Interviewer: The target is a DUF7673 domain-containing protein from Rhodanobacter.

Target sequence: MAIPDLSVIISAPAEHDPTQPTPEELAAMHHLAEVALGNSGQASRCANFLLAWADADSFGAYDPTDIWACDPTVIRDTVTVFGLIARVSECPELLDPTIRDELAAIATKWRR

Starting nanobody, numbered sequentially: EVQLVESGGGLVQAGGSLRLSCAASGSISSAITVGWYRQAPGKQRVVVASIIRRGYKKYSNSVKGRFTISRDNAKNTVYLQMNSLKPEDTAVYYCWLLDTDFRDYWGQGTQVTVSS

Designer: All structures and binding changes here are computational predictions, not measurements.

Interviewer: How does the nanobody fare with p.Ile32Leu/p.Ser50Pro?

Designer: It is predicted to improve binding and becomes the current lead. In CDR1, Leu32 rests against the target's Asp55 and Phe59, as isoleucine does. In CDR2, Ser50 only grazes the target's Glu90 and Leu94, whereas proline sits against Leu94. That nonpolar contact may help, but neither change is tested alone.

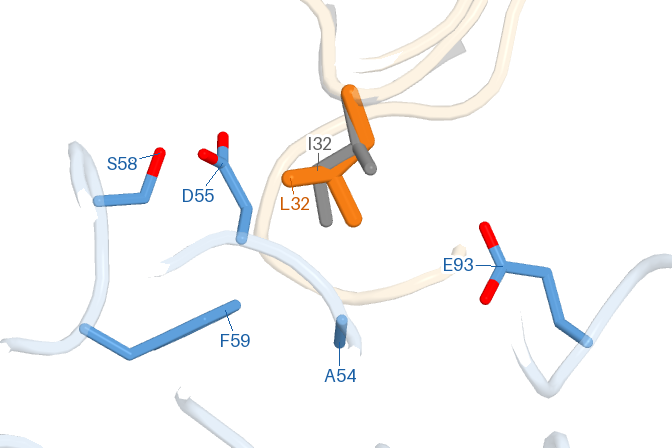
The p.Ile32Leu site, with the old side chain gray, the new one orange, and target residues including Asp55 and Phe59 blue. In every panel, a dashed line is a polar contact in that particular model; some don't hold up in repeat predictions, and the text doesn't count them.

Interviewer: What about p.Asp101Asn/p.Phe102Trp/p.Asp104His in CDR3?

Designer: That mutant is far inferior by the score, with no reliable placement on the target. It gives up the charges pairing Asp101 with target Arg111 and Asp104 with target Arg100. It also enlarges Phe102, which nestles among the target's Ala54, Phe59, Arg100, Leu103 and Ala104. Any of these could matter.

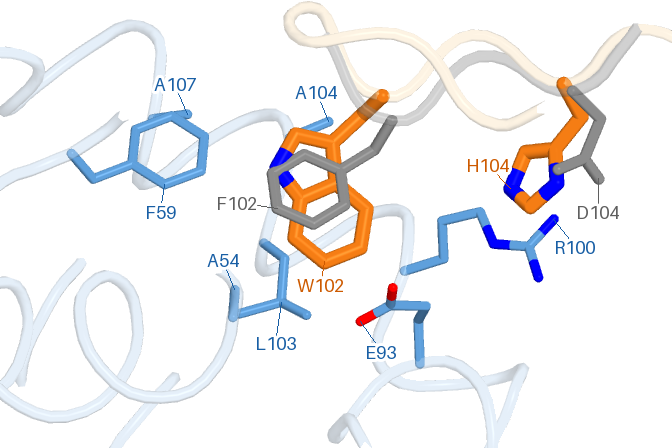
Changes p.Phe102Trp/p.Asp104His on the earlier pose, near target Phe59, Arg100 and Leu103.

Interviewer: And p.Arg54Ala/p.Thr100Ser/p.Phe102Gln?

Designer: Predicted binding is greatly impaired, and the pose is uncertain. In the lead, Arg54 just brushes target Asp57, and Thr100 hydrogen-bonds through its backbone to target Arg111. Polar glutamine probably suits the greasy site around Phe102 poorly, though its share is unknown.

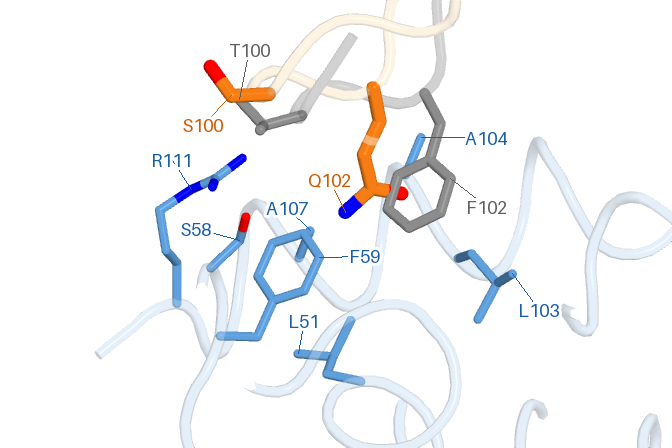
Changes p.Thr100Ser/p.Phe102Gln on the earlier pose, near target Phe59, Leu103 and Arg111.

Interviewer: What does p.Thr100Glu do alone?

Designer: It is predicted to destabilize the complex severely, leaving no dependable pose. Glutamate might seem a good partner for target Arg111, but the existing bond uses the backbone, which glutamate also has. The contacts don't explain this loss.

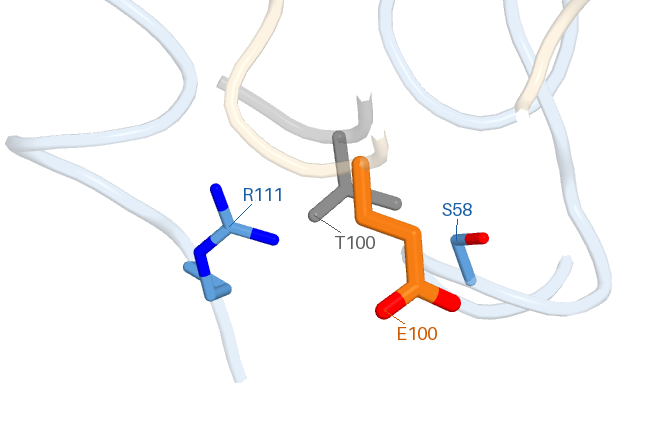
Change p.Thr100Glu on the earlier pose, beside target Ser58 and Arg111.

Interviewer: How about p.Trp96Val/p.Leu98Gly/p.Phe102Met?

Designer: This mutant is much inferior by the score and cannot be placed with confidence. In the lead, Trp96 covers target Leu94, and Leu98 leans on target Glu93 and Arg100. Shrinking both while removing the ring at 102 plausibly strips away too much buried surface.

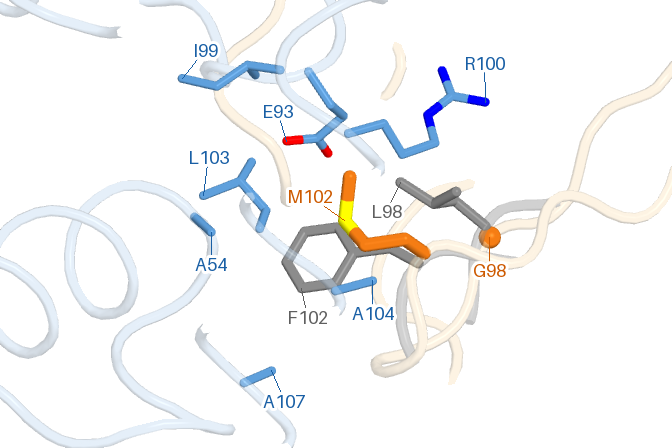
Changes p.Leu98Gly/p.Phe102Met on the earlier pose, near target Glu93, Arg100 and Leu103.

Interviewer: What happens with p.Lys58Ser in CDR2?

Designer: It is predicted to impair binding. Lys58 reaches the backbone of target Val88 and Ser89 with hydrogen bonds and lies against Glu90. Serine is too short to do the same, which may matter in this lead, but its own pose is unresolved.

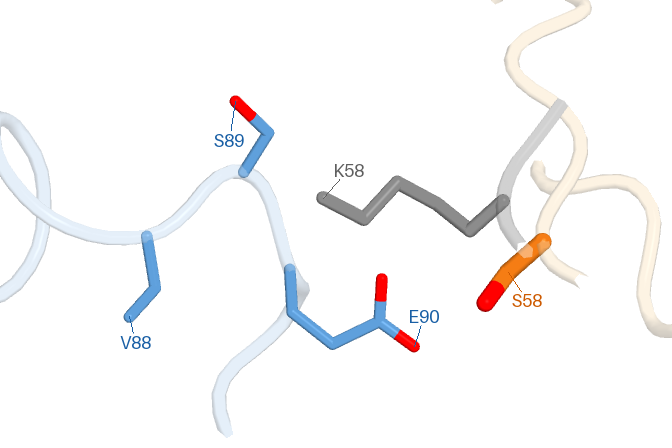
Change p.Lys58Ser beside target Val88, Ser89 and Glu90.

Interviewer: And p.Arg53Trp/p.Asp101Gln?

Designer: The pair is predicted to destabilize the complex greatly, and no clear pose emerges. Arg53 hydrogen-bonds to the backbone of target Ala52 and touches Asp55, while Asp101 pairs with target Arg111. Both changes remove a charge near an opposite one, a possible cause.

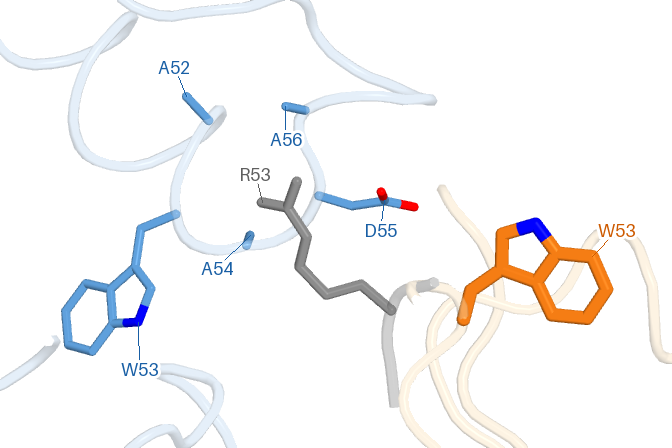
Change p.Arg53Trp on the earlier pose, near target Ala52 and Asp55.

Interviewer: What about p.Arg54Tyr?

Designer: By the score it is far inferior, with an unsettled pose. Arg54 has only a marginal contact with target Asp57 in this lead, so the size of the loss is hard to explain. Attraction between their charges may count for more than that contact suggests.

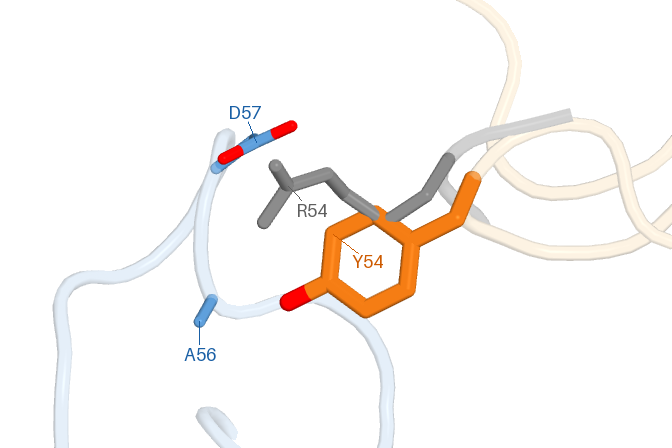
Change p.Arg54Tyr beside target Ala56 and Asp57.

Interviewer: How does p.Leu32Ile/p.Arg53Phe/p.Phe102Leu fare?

Designer: It is predicted to impair binding severely, and its placement is unreliable. Ile32 already fits in the starting design, so suspicion falls on the other changes. Phenylalanine cannot make Arg53's side-chain hydrogen bonds, and leucine lacks Phe102's broad, flat face.

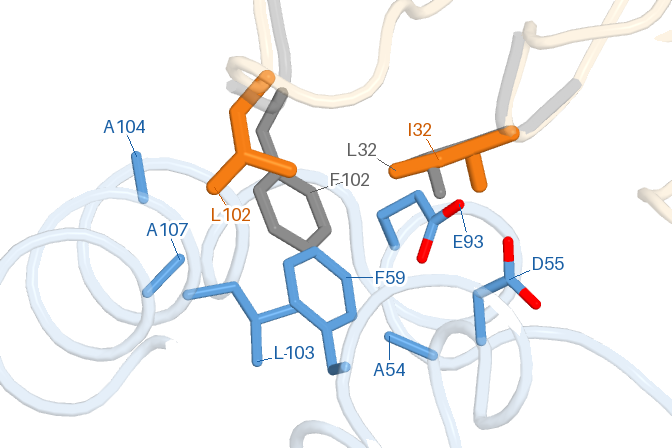
Changes p.Leu32Ile/p.Phe102Leu on the earlier pose, near target Asp55, Phe59 and Leu103.

Interviewer: And p.Arg53Val/p.Phe102His?

Designer: This too is far inferior by the score, without a trustworthy pose. Valine lacks arginine's reach and charge beside target Asp55. Histidine keeps a ring at 102, but a smaller, more polar one, perhaps ill suited to target Phe59 and Leu103.

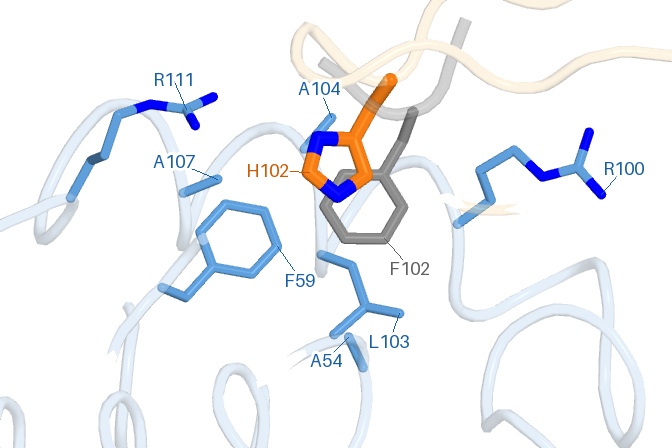
Change p.Phe102His on the earlier pose, near target Phe59, Leu103 and Ala104.

Interviewer: What comes of p.Pro50Ser/p.Lys58Ser/p.Asp104Glu?

Designer: The mutant is predicted to stabilize the complex and becomes the current lead. Restoring Ser50 loosens that position's contact with target Leu94, which the binder's Thr33 now touches. Binder Ser58 trades lysine's backbone bonds for a hydrogen bond to target Glu90, and the longer Glu104 keeps the salt bridge to target Arg100. Arg53 also gains a bond to the target's own Ser58, and Trp96 reaches target Arg100. Since p.Lys58Ser alone is inferior, its effect appears to depend on the accompanying changes.

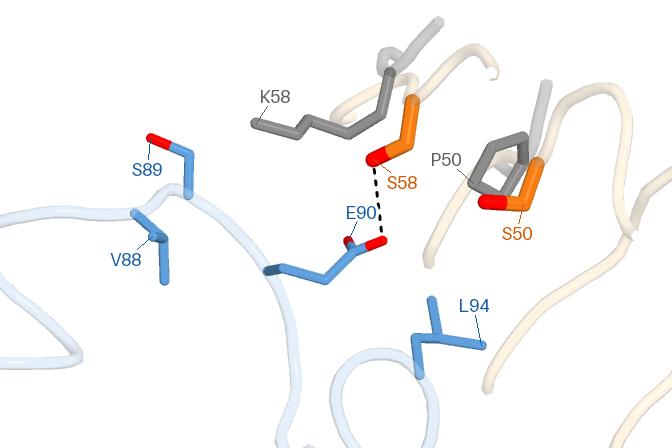
Changes p.Pro50Ser/p.Lys58Ser near target Val88, Ser89, Glu90 and Leu94.

Interviewer: What about p.Thr33Arg in CDR1?

Designer: It is far superior by the score and takes over as the current lead. Where threonine simply touches target Leu94, arginine forms a salt bridge with Glu93, hydrogen-bonds to the backbone of Ala54 and lies along Cys91. Its length and positive charge seem well matched to this acidic region. Elsewhere, Phe102 gains target Ala107 and Glu104 settles against target Arg100. The binder's Ile52, Trp96 and Phe102 lose contact with target Cys91, Arg100 and Glu93, respectively.

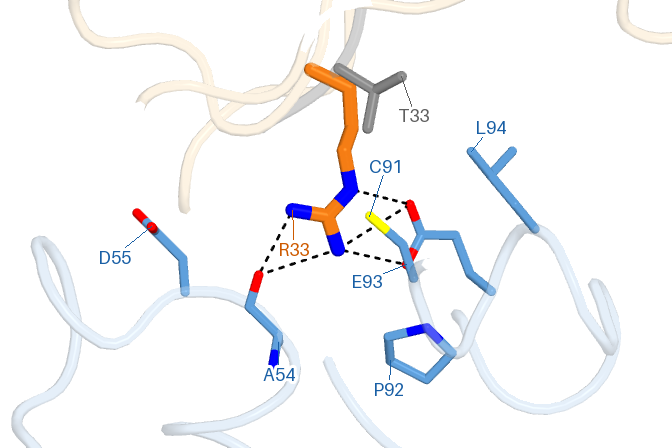
Change p.Thr33Arg among target Ala54, Cys91, Glu93 and Leu94.

Interviewer: And p.Leu32Asn/p.Phe102Gly/p.Glu104Trp?

Designer: A large destabilization is predicted, with no convincing pose. Asparagine puts a polar group where Leu32 meets target Phe59, glycine removes the whole side chain at 102, and tryptophan cannot form a salt bridge with target Arg100. All could contribute.

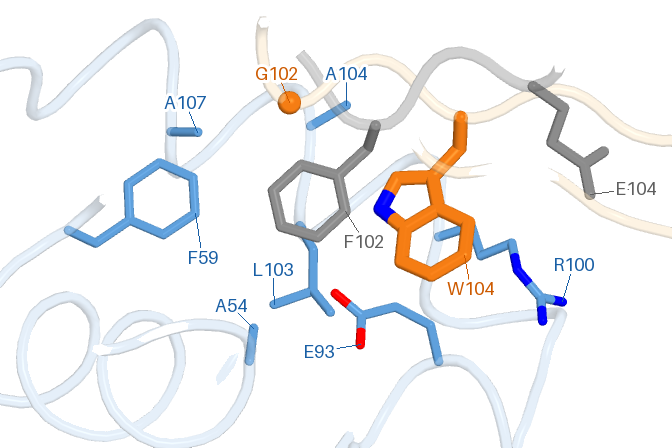
Changes p.Phe102Gly/p.Glu104Trp near target Phe59, Arg100 and Leu103.

Interviewer: How does p.Arg53Pro/p.Thr100Ile/p.Phe102Ile compare?

Designer: It is much inferior by the score, and its position is uncertain. Proline forfeits Arg53's salt bridge to target Asp55 and hydrogen bond to target Ser58. Isoleucine adds bulk where Thr100 meets target Arg111, and at 102 it is greasy but may be the wrong shape.

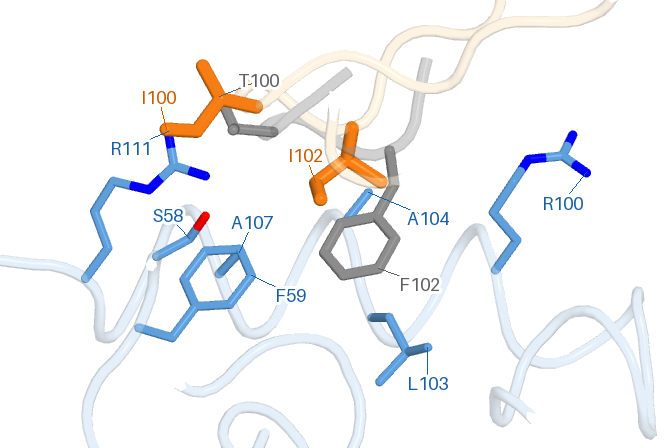
Changes p.Thr100Ile/p.Phe102Ile on the earlier pose, near target Phe59, Leu103 and Arg111.

Interviewer: What about p.Arg54Lys/p.Tyr56Lys/p.Thr100Gly?

Designer: These are predicted to impair binding, although most contacts survive. Lys54 keeps the salt bridge that Arg54 now makes with target Asp57, and Gly100 keeps the backbone bond to target Arg111. Lys56 bonds to the backbone of target Ser89, where tyrosine has no steady partner, while Arg53 loses its packing against target Asp55. Glycine's flexibility might carry a cost, but the contacts give no clear answer.

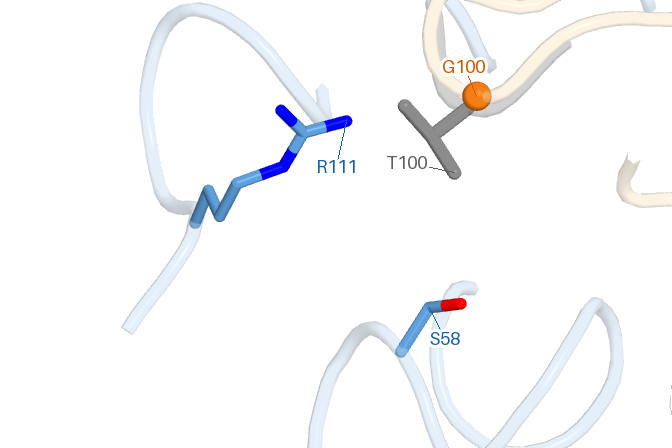
Change p.Thr100Gly beside target Ser58 and Arg111.

Interviewer: And p.Ser58Asp/p.Glu104Val?

Designer: That mutant is predicted to destabilize the complex greatly. Asp58 replaces a hydrogen bond to target Glu90 with two negative charges close together. Val104 still touches target Arg100 but loses the salt bridge. Both probably worsen the charge match.

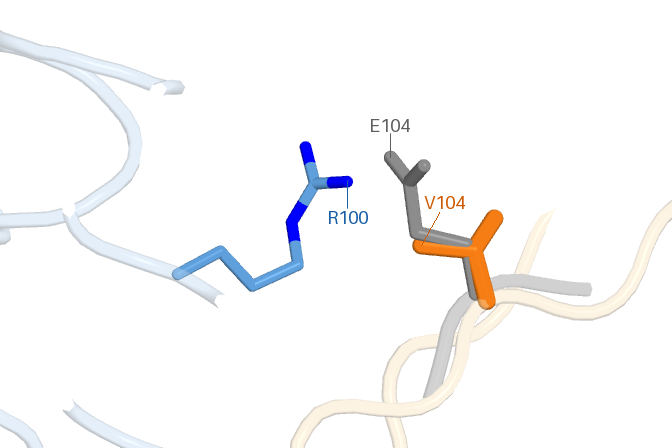
Change p.Glu104Val beside target Arg100.

Interviewer: Which design is best overall?

Designer: The one carrying p.Ile32Leu/p.Thr33Arg/p.Lys58Ser/p.Asp104Glu. It is far superior to the start by the score, and its interface is confidently predicted.

Final sequence: EVQLVESGGGLVQAGGSLRLSCAASGSISSALRVGWYRQAPGKQRVVVASIIRRGYKSYSNSVKGRFTISRDNAKNTVYLQMNSLKPEDTAVYYCWLLDTDFREYWGQGTQVTVSS

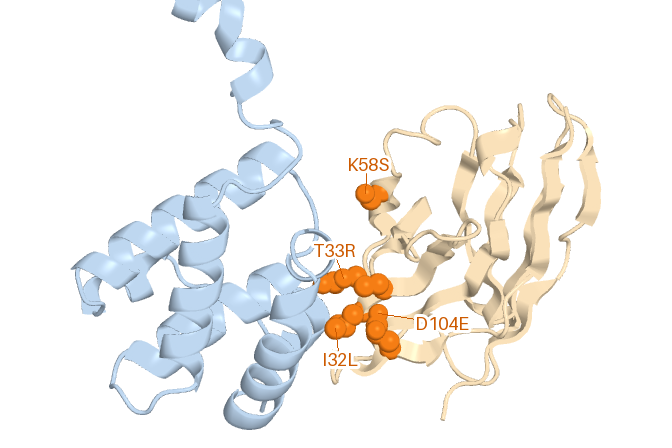
The whole final complex, with the target pale blue, the binder pale orange and side chains differing from the start as orange spheres.

Interviewer: So what does this target want from a binder?

Designer: The predictions favor a nonpolar core with matched charges around it. Phe102 fills the site formed by the target's Ala54, Phe59, Leu103, Ala104 and Ala107, supported by Leu32, Trp96 and Leu98. Every mutant replacing Phe102 is far inferior, though each carries other changes too.

Arginines at binder positions 33, 53 and 54 suit the target's Glu93, Asp55 and Asp57, with Arg33 the clearest single gain. Acidic side chains at 101 and 104 suit target Arg111 and Arg100. Thr100 supplies a backbone bond, and serine at 58 is favored only in combination.

The predictions argue against glutamate at 100 and tyrosine at 54 and, less directly, against shrinking the core, removing paired charges or placing an acid beside the target's Glu90.